The target is a bacterial AMP-activated protein kinase glycogen-binding domain-containing protein.

Target sequence: MKKSDSNKKKSVEFRLQAEPGKNIFVAGTFNNWNPIKMKQTDKGGGLYTITFHLPPGSHEYKFVVDDDWQIDSKNPETVQNAFGSMNSIVTL

Starting nanobody, numbered sequentially along the chain: QVQLVESGGGSVQAGGSLRLSCAASGYTSSIRIMGWFRQAPGKEREGVAALNTRTGYTYYADSVKGRFTVSLDNAKNTVYLQMNSLKPEDTALYYCAAARSPGGDPVNPNDFDYWGQGTQVTVSA

Predicted starting complex, target first:
Amino acid sequence: MKKSDSNKKKSVEFRLQAEPGKNIFVAGTFNNWNPIKMKQTDKGGGLYTITFHLPPGSHEYKFVVDDDWQIDSKNPETVQNAFGSMNSIVTL
Amino acid sequence: QVQLVESGGGSVQAGGSLRLSCAASGYTSSIRIMGWFRQAPGKEREGVAALNTRTGYTYYADSVKGRFTVSLDNAKNTVYLQMNSLKPEDTALYYCAAARSPGGDPVNPNDFDYWGQGTQVTVSA
Repeated sequence: MKKSDSNKKKSVEFRLQAEPGKNIFVAGTFNNWNPIKMKQTDKGGGLYTITFHLPPGSHEYKFVVDDDWQIDSKNPETVQNAFGSMNSIVTL
Repeated sequence: QVQLVESGGGSVQAGGSLRLSCAASGYTSSIRIMGWFRQAPGKEREGVAALNTRTGYTYYADSVKGRFTVSLDNAKNTVYLQMNSLKPEDTALYYCAAARSPGGDPVNPNDFDYWGQGTQVTVSA
């Protein structure tokens, strides 16, 4: 029998500091690695954010900065993906 | 904005070899993974082999390790699948696929953005 707590989604905010005016995206297991644009939220200060509501468990992701795929440097947790590079991971 | 065209399929006897090609065109600088899936009649589409276009890292399904080799000619934007020691179980429609993300799963079709039309490989006993 499935417990109700295992189905609860949690709010997760992804954040990236970059130069203002850049094209910043996030992609991960939660969106089939299809980049989705992050919003600049600090009026020209270069903070980009996006919020997802995700189920419990591990979620792998990368940021894309002007076509450069990178891990989240502010998150120490990473895993190796099947293509020999690192993904950032958040566990809820 | 990326097109993939497979070629090189055909019929061979068991133990034979074939080389599949997949030429990519369009905005190919965005592609980070190129790979091969196959689908036999009555079966789910399965990942066969994949290659990271920047690092050269390769993935192979257990059923093809040691017999198949994936490689890339960057100058031609073409990925190859060399298939040796073919078995009747390798009979399938082979699809080239490409992904913009270097982070996904080579056996998950949903992680791939672009698909070719498929080329048939038939291996007779």

All structures and effects here are computed, and none has been confirmed by experiment.

Under the R100I/D113N mutant, interaction with the target is predicted to be favoured over the starting design. In the nanobody's CDR3, R100 hydrogen-bonds to target loop residue N34, while D113 has no steady partner. After the change, I100 packs against target P35 and N113 takes over the bond to N34, though the backbone bond from binder P102 to target N81 is lost. Adding a nonpolar contact while keeping N34 paired may explain the gain, but neither mutation is tested alone. This mutant becomes the current lead.

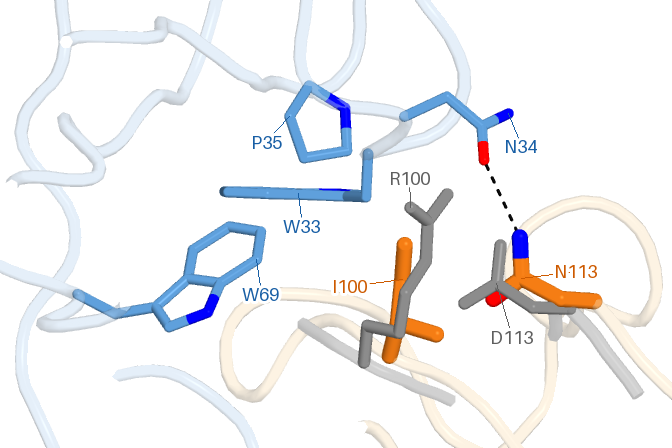
R100I/D113N near target W33, N34, P35 and W69, with old side chains in gray, new ones in orange and target residues in blue. The close-ups each come from a single predicted structure, whose polar contacts are dashed; the text follows the consensus of the predictions, so the two can differ.

The N52S/S101T mutant shows much poorer predicted binding than the current lead. In CDR2, N52 only grazes target F83, whereas S52 packs against it. In CDR3, threonine at 101 lies against target W33 and W69, just as serine does. These contacts do not explain the loss, though threonine's extra methyl group may fit badly beside the tryptophans.

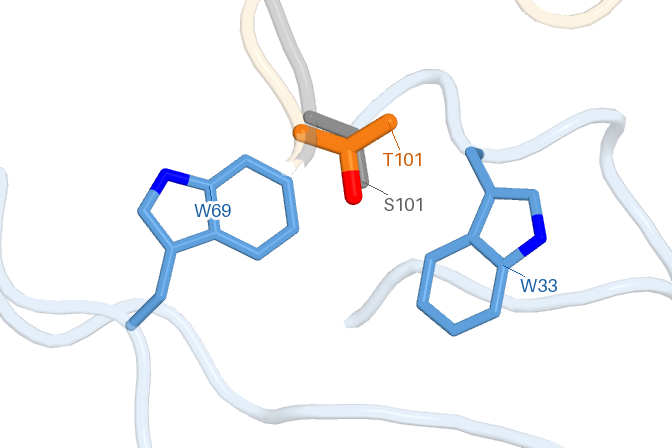
S101T beside target W33 and W69.

Bottom line on G103W: far poorer predicted binding. In the current lead, the backbone of CDR3 residue G103 hydrogen-bonds to N87 on a target strand. With tryptophan there, the nanobody has no reliable modelled placement. Glycine allows close approach and unusual backbone angles, and a large indole probably prevents one or both.

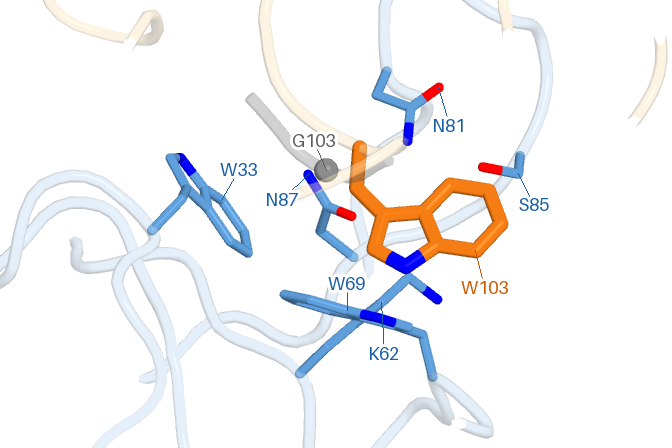
G103W with target W33, K62, W69, N81, S85 and N87.

For L51P/G103T, the predicted result is a large loss relative to the current lead. CDR2 residue L51 has only marginal contact with target F83, and G103 supplies the bond to target N87. The mutant cannot be positioned with confidence. Proline could distort the start of CDR2, and even a modest side chain may be too much at 103; either could be responsible.

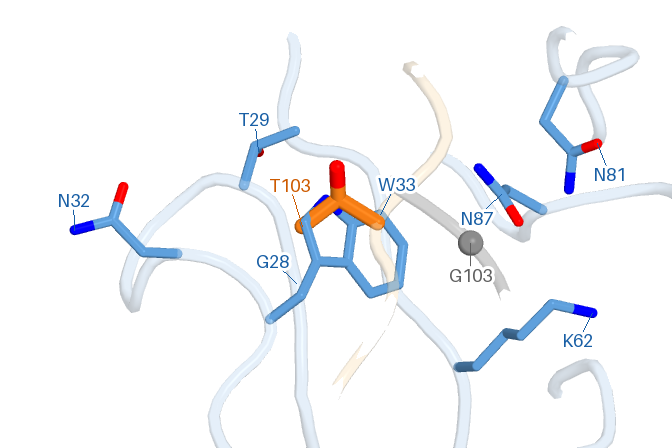
G103T, overlaid on the earlier design's pose, near target W33, K62, N81 and N87.

With P102L, interaction with the target is predicted to be strongly disfavoured. CDR3 residue P102 rests against the target's strand residues K62 and W69, and the leucine mutant yields no dependable complex. Leucine is also nonpolar, so greasiness alone seems insufficient. Proline's compact ring and constrained backbone probably both matter here.

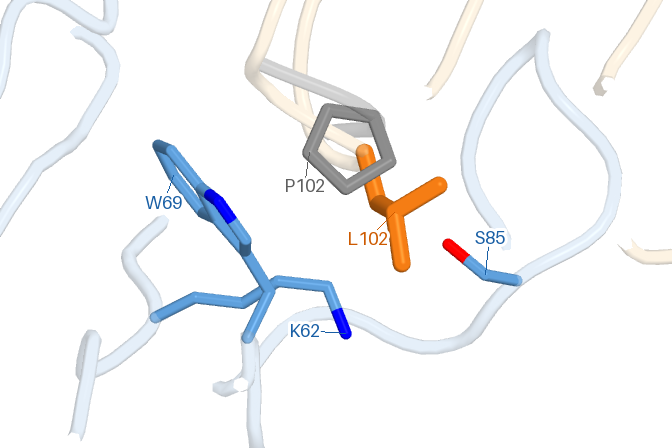
P102L beside target K62, W69 and S85.

The I100P/G104S mutant shows much weaker computed binding. Within CDR3, I100's packing on target P35 gives way to a faint contact between P100 and target W69. S104 brushes target W33 and F83, as glycine does, and also N81. Binder P102 gains backbone hydrogen bonds to target N81 and S85, yet these do not rescue the design. Lost packing or a reshaped loop may outweigh them.

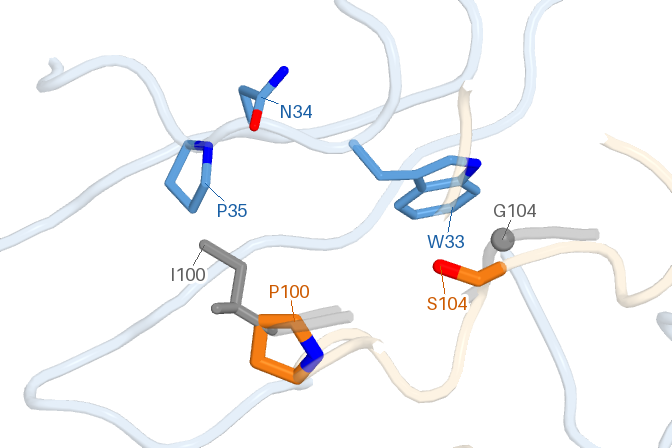
I100P/G104S near target W33, N34 and P35.

The verdict on Y57S/P102Y is far poorer predicted binding. In the current lead, Y57 of CDR2 covers target F83 and G84, while P102 meets target K62 and W69. No convincing pose emerges for the mutant. It strips an aromatic ring from one patch and adds one where compact proline sits, and the two effects cannot be separated.

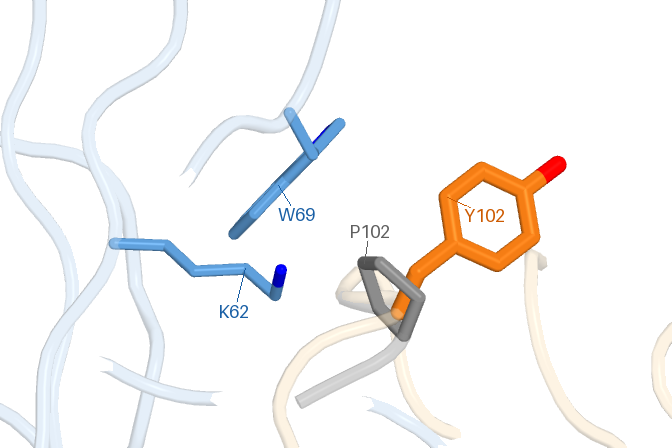
P102Y beside target K62 and W69.

For S101R/P102I, modelled binding falls far below that of the current lead. These neighbouring CDR3 residues normally lie against target W33, K62 and W69, but the mutant's placement is uncertain. Arginine can stack on tryptophan, yet may be too long for a site that holds serine. Isoleucine also removes proline's constraint on the loop.

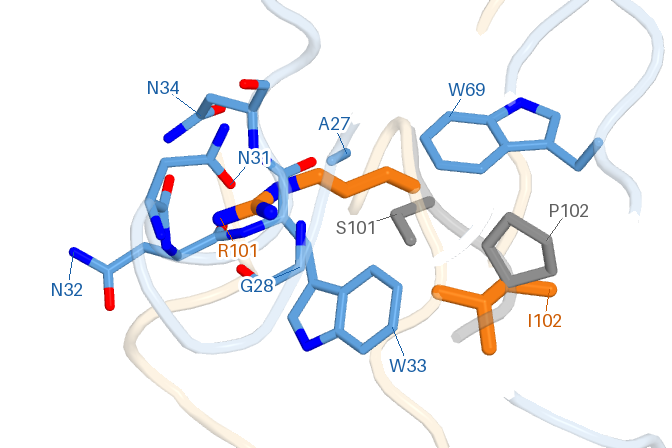
S101R/P102I, overlaid on the earlier design's pose, near target N32, W33, N34 and W69.

Under S101D, interaction with the target is expected to be heavily disfavoured. The serine's packing against target W33 and W69 is replaced by no trustworthy pose at all. Aspartate is larger and negatively charged, and pressing a carboxylate against aromatic rings would cost it water with little in return. This single mutation suggests that position 101 is sensitive to size, charge or both.

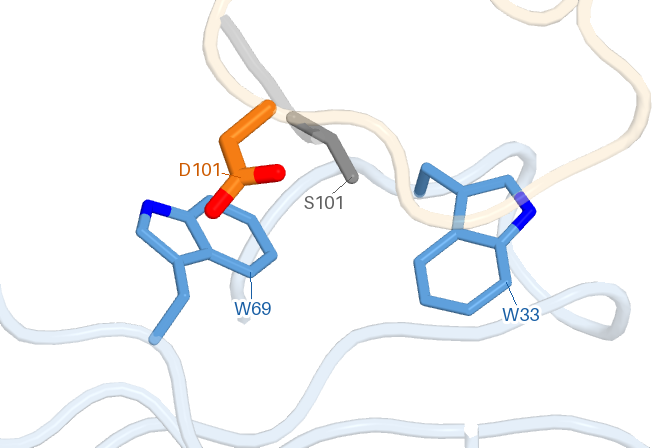
S101D, overlaid on the earlier design's pose, beside target W33 and W69.

The D111G mutant shows a steep drop in predicted binding. D111 in CDR3 packs against target W33, whereas glycine makes no lasting contact. Removing the side chain takes away that surface and may also loosen the loop. Aspartate evidently suits this position in the models, despite faring badly at 101 near the same tryptophan.

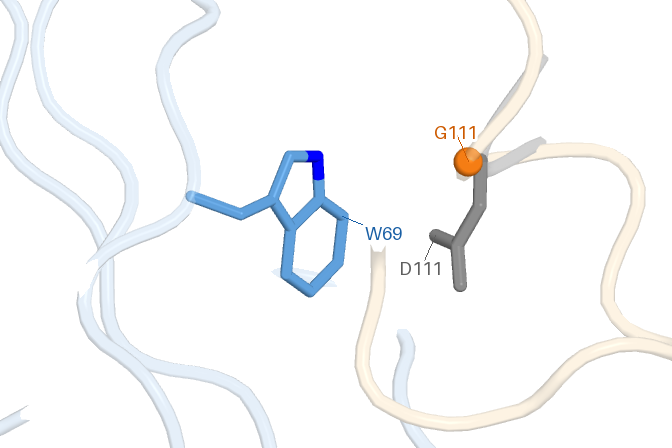
D111G near target W69, with the old binder overlaid on the new pose.

Bottom line on R32Y/D111S: much poorer predicted binding. In CDR1, R32 only skims target D67 and W69, while Y32 packs against W69. Binder P102 also regains its backbone bond to target N81. However, S111 keeps only a slight touch on target W33. Weakened packing at 111 would fit the glycine result, although the tyrosine may share the blame.

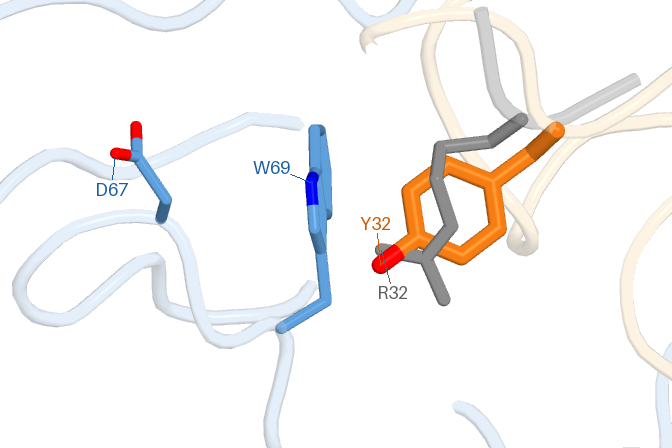
R32Y beside target D67 and W69.

For G103Y/P106E, the computed outcome is a large loss against the current lead. In CDR3, G103 bonds to target N87 and P106 packs against target loop residues A82 and F83. The mutant has no well-defined position on the target. Tyrosine probably crowds position 103 as tryptophan does, while glutamate brings charge to a nonpolar patch, though its own effect is unresolved.

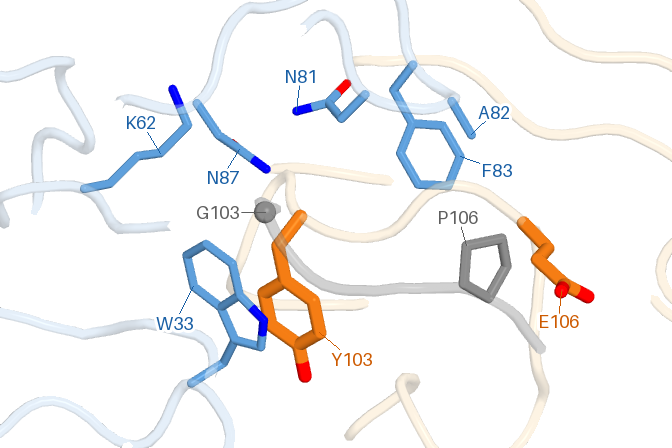
G103Y/P106E with target W33, K62, N81, A82, F83 and N87.

With I100Y/S101L, interaction with the target is predicted to suffer greatly. The current lead sets I100 against target P35 and S101 against target W33 and W69, but the mutant gives no credible arrangement. Both replacements are bulkier. Leucine would suit aromatic neighbours chemically, so lack of room is a plausible cause, at either position.

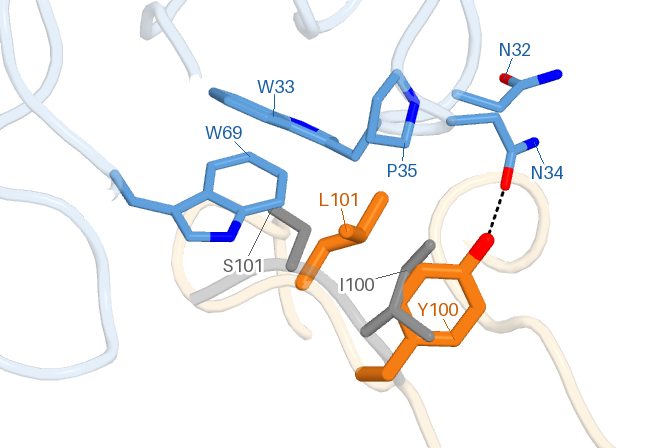
I100Y/S101L near target N32, W33, N34, P35 and W69.

The P102F/G104L mutant shows far weaker modelled binding. P102 packs on target K62 and W69, and G104 lightly touches target W33 and F83; with both replaced, the pose is unreliable. Large hydrophobic side chains might seem attractive near so many aromatic rings, but this stretch of CDR3 appears to depend on a compact shape.

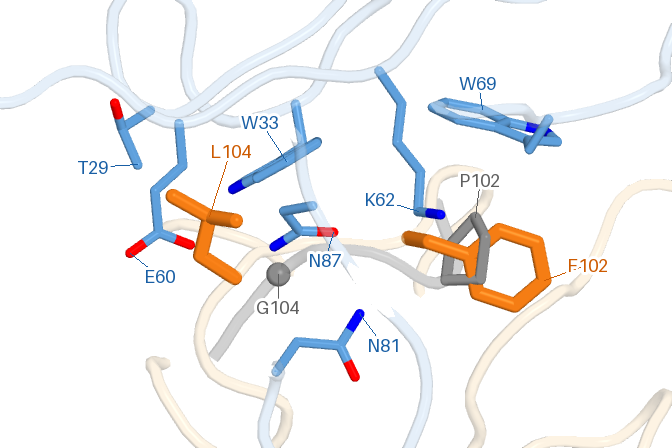
P102F/G104L, overlaid on the earlier design's pose, near target W33, K62, W69, N81 and N87.

The verdict on T58P is improved predicted binding. T58 in CDR2 has no consistent target contact, and P58 only just reaches target A82. Nearby, binder N52 now packs against target F83. So slight a direct contact is unlikely to explain the gain; proline may instead hold CDR2 in a shape that suits the target's A82 and F83 loop. T58P joins R100I/D113N in the current lead.

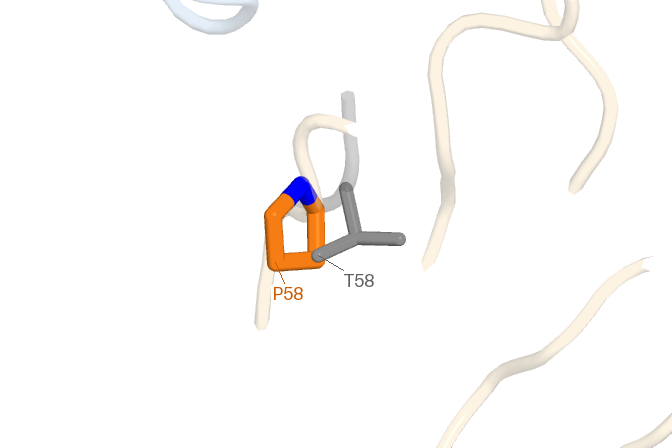
T58P, with no target residue close enough to be drawn.

For L51Y/S101T, the prediction is a large loss relative to the new lead. Binder L51 scarcely meets target F83, while S101 lies against target W33 and W69. The mutant cannot be placed reliably. Threonine at 101 retains a pose when paired with N52S, so the bulky tyrosine may be disturbing CDR2, though it is not tested alone.

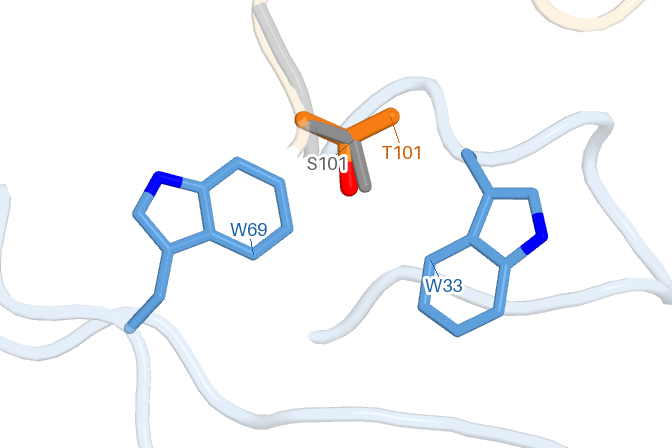
S101T with target W33 and W69.

Under S101T/D111E, interaction with the target is predicted to be strongly disfavoured. Binder T101 keeps the packing on target W33 and W69, and the longer E111 reaches target N32 as well as W33. The contacts offer no clear reason for the drop. Touching more of the target does not necessarily mean fitting it better.

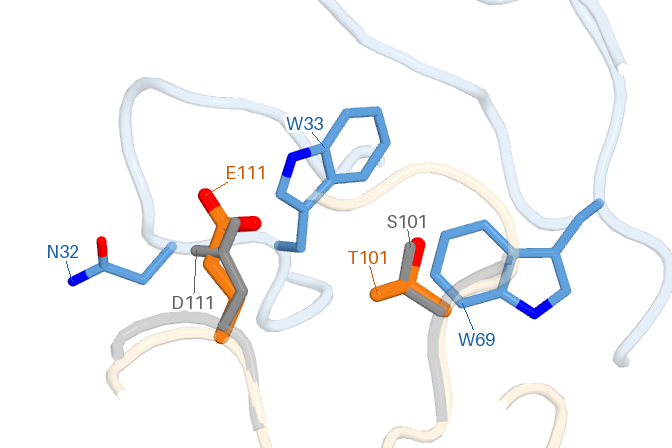
S101T/D111E beside target N32, W33 and W69.

The A50S/S101T mutant shows much poorer computed binding. A50 in CDR2 packs against target F83, but the more polar serine hardly touches it, and binder N52 loses its packing there too. T101 still meets target W33 and W69, and binder P102 gains backbone bonds to target N81 and S85. Poorer coverage of F83 is a plausible cause. Every mutant carrying S101T fares badly, which also casts suspicion on threonine without isolating it.

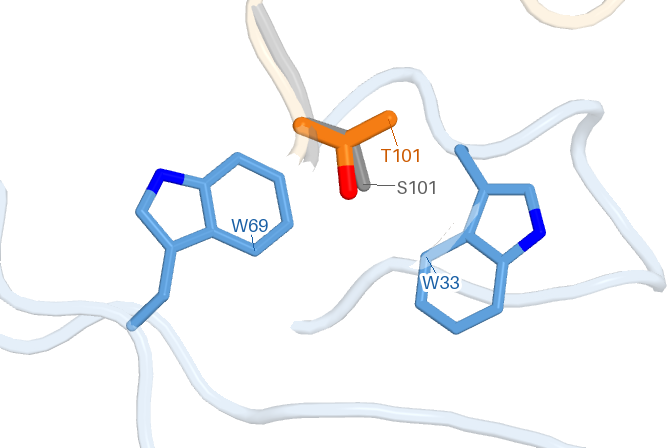
S101T next to target W33 and W69.

Bottom line on Y59W/S101A: better predicted binding than the current lead. In CDR2, Y59 packs on target F83, and the broader W59 covers both A82 and F83, although binder N52 loses its packing on F83. A101 keeps the contacts with target W33 and W69 while shedding serine's hydroxyl. Wider coverage of one patch and a small nonpolar residue at the other both make chemical sense, but the credit cannot be divided. Both mutations are kept.

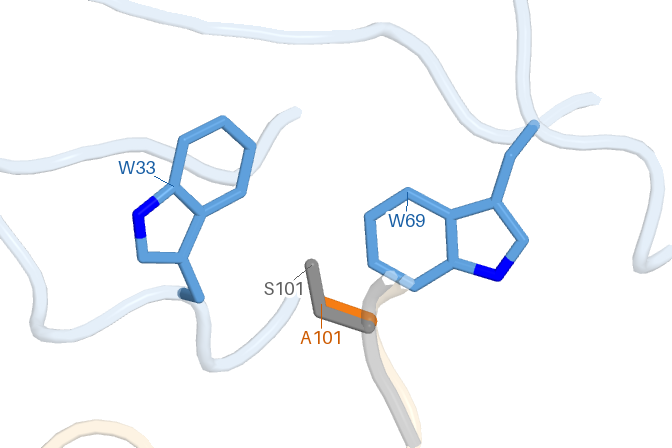
S101A beside target W33 and W69.

The best design overall is T58P/Y59W/R100I/S101A/D113N. It is predicted to bind far better than the starting nanobody, and its interface is modelled with confidence.

Final sequence: QVQLVESGGGSVQAGGSLRLSCAASGYTSSIRIMGWFRQAPGKEREGVAALNTRTGYPWYADSVKGRFTVSLDNAKNTVYLQMNSLKPEDTALYYCAAAIAPGGDPVNPNDFNYWGQGTQVTVSA

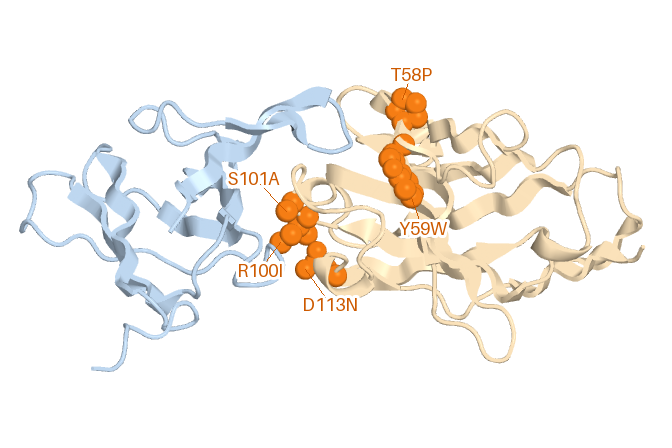
The whole final complex, with the target in pale blue, the binder in pale orange and side chains that differ from the start as orange spheres.

The predictions favour a binder that surrounds target F83 with nonpolar and aromatic side chains. Binder I33, A50, Y57, W59 and P106 do this, with W59 and P106 also covering target A82, and Y57 reaching target G84. Proline at binder position 58 appears to support this patch indirectly.

Against target W33, K62 and W69, they favour a compact CDR3: a small, uncharged residue such as alanine at 101, proline at 102, and glycine at 103, whose backbone bonds to target N87. Alongside, binder D111 packs on target W33, and N113 offers an amide to target N34. Binder I100 provides nonpolar packing on target P35 and, in the final model, a backbone bond to target W69.

The models argue against adding bulk at binder positions 101 to 104, placing charge at 101, or trimming the side chain at 111. Polar replacements around target F83 also look unpromising, although they appear only alongside other mutations. Extra hydrogen bonds do not make up for lost packing in these mutants, so the predictions favour preserving the close fit of CDR3 while refining the contacts around it.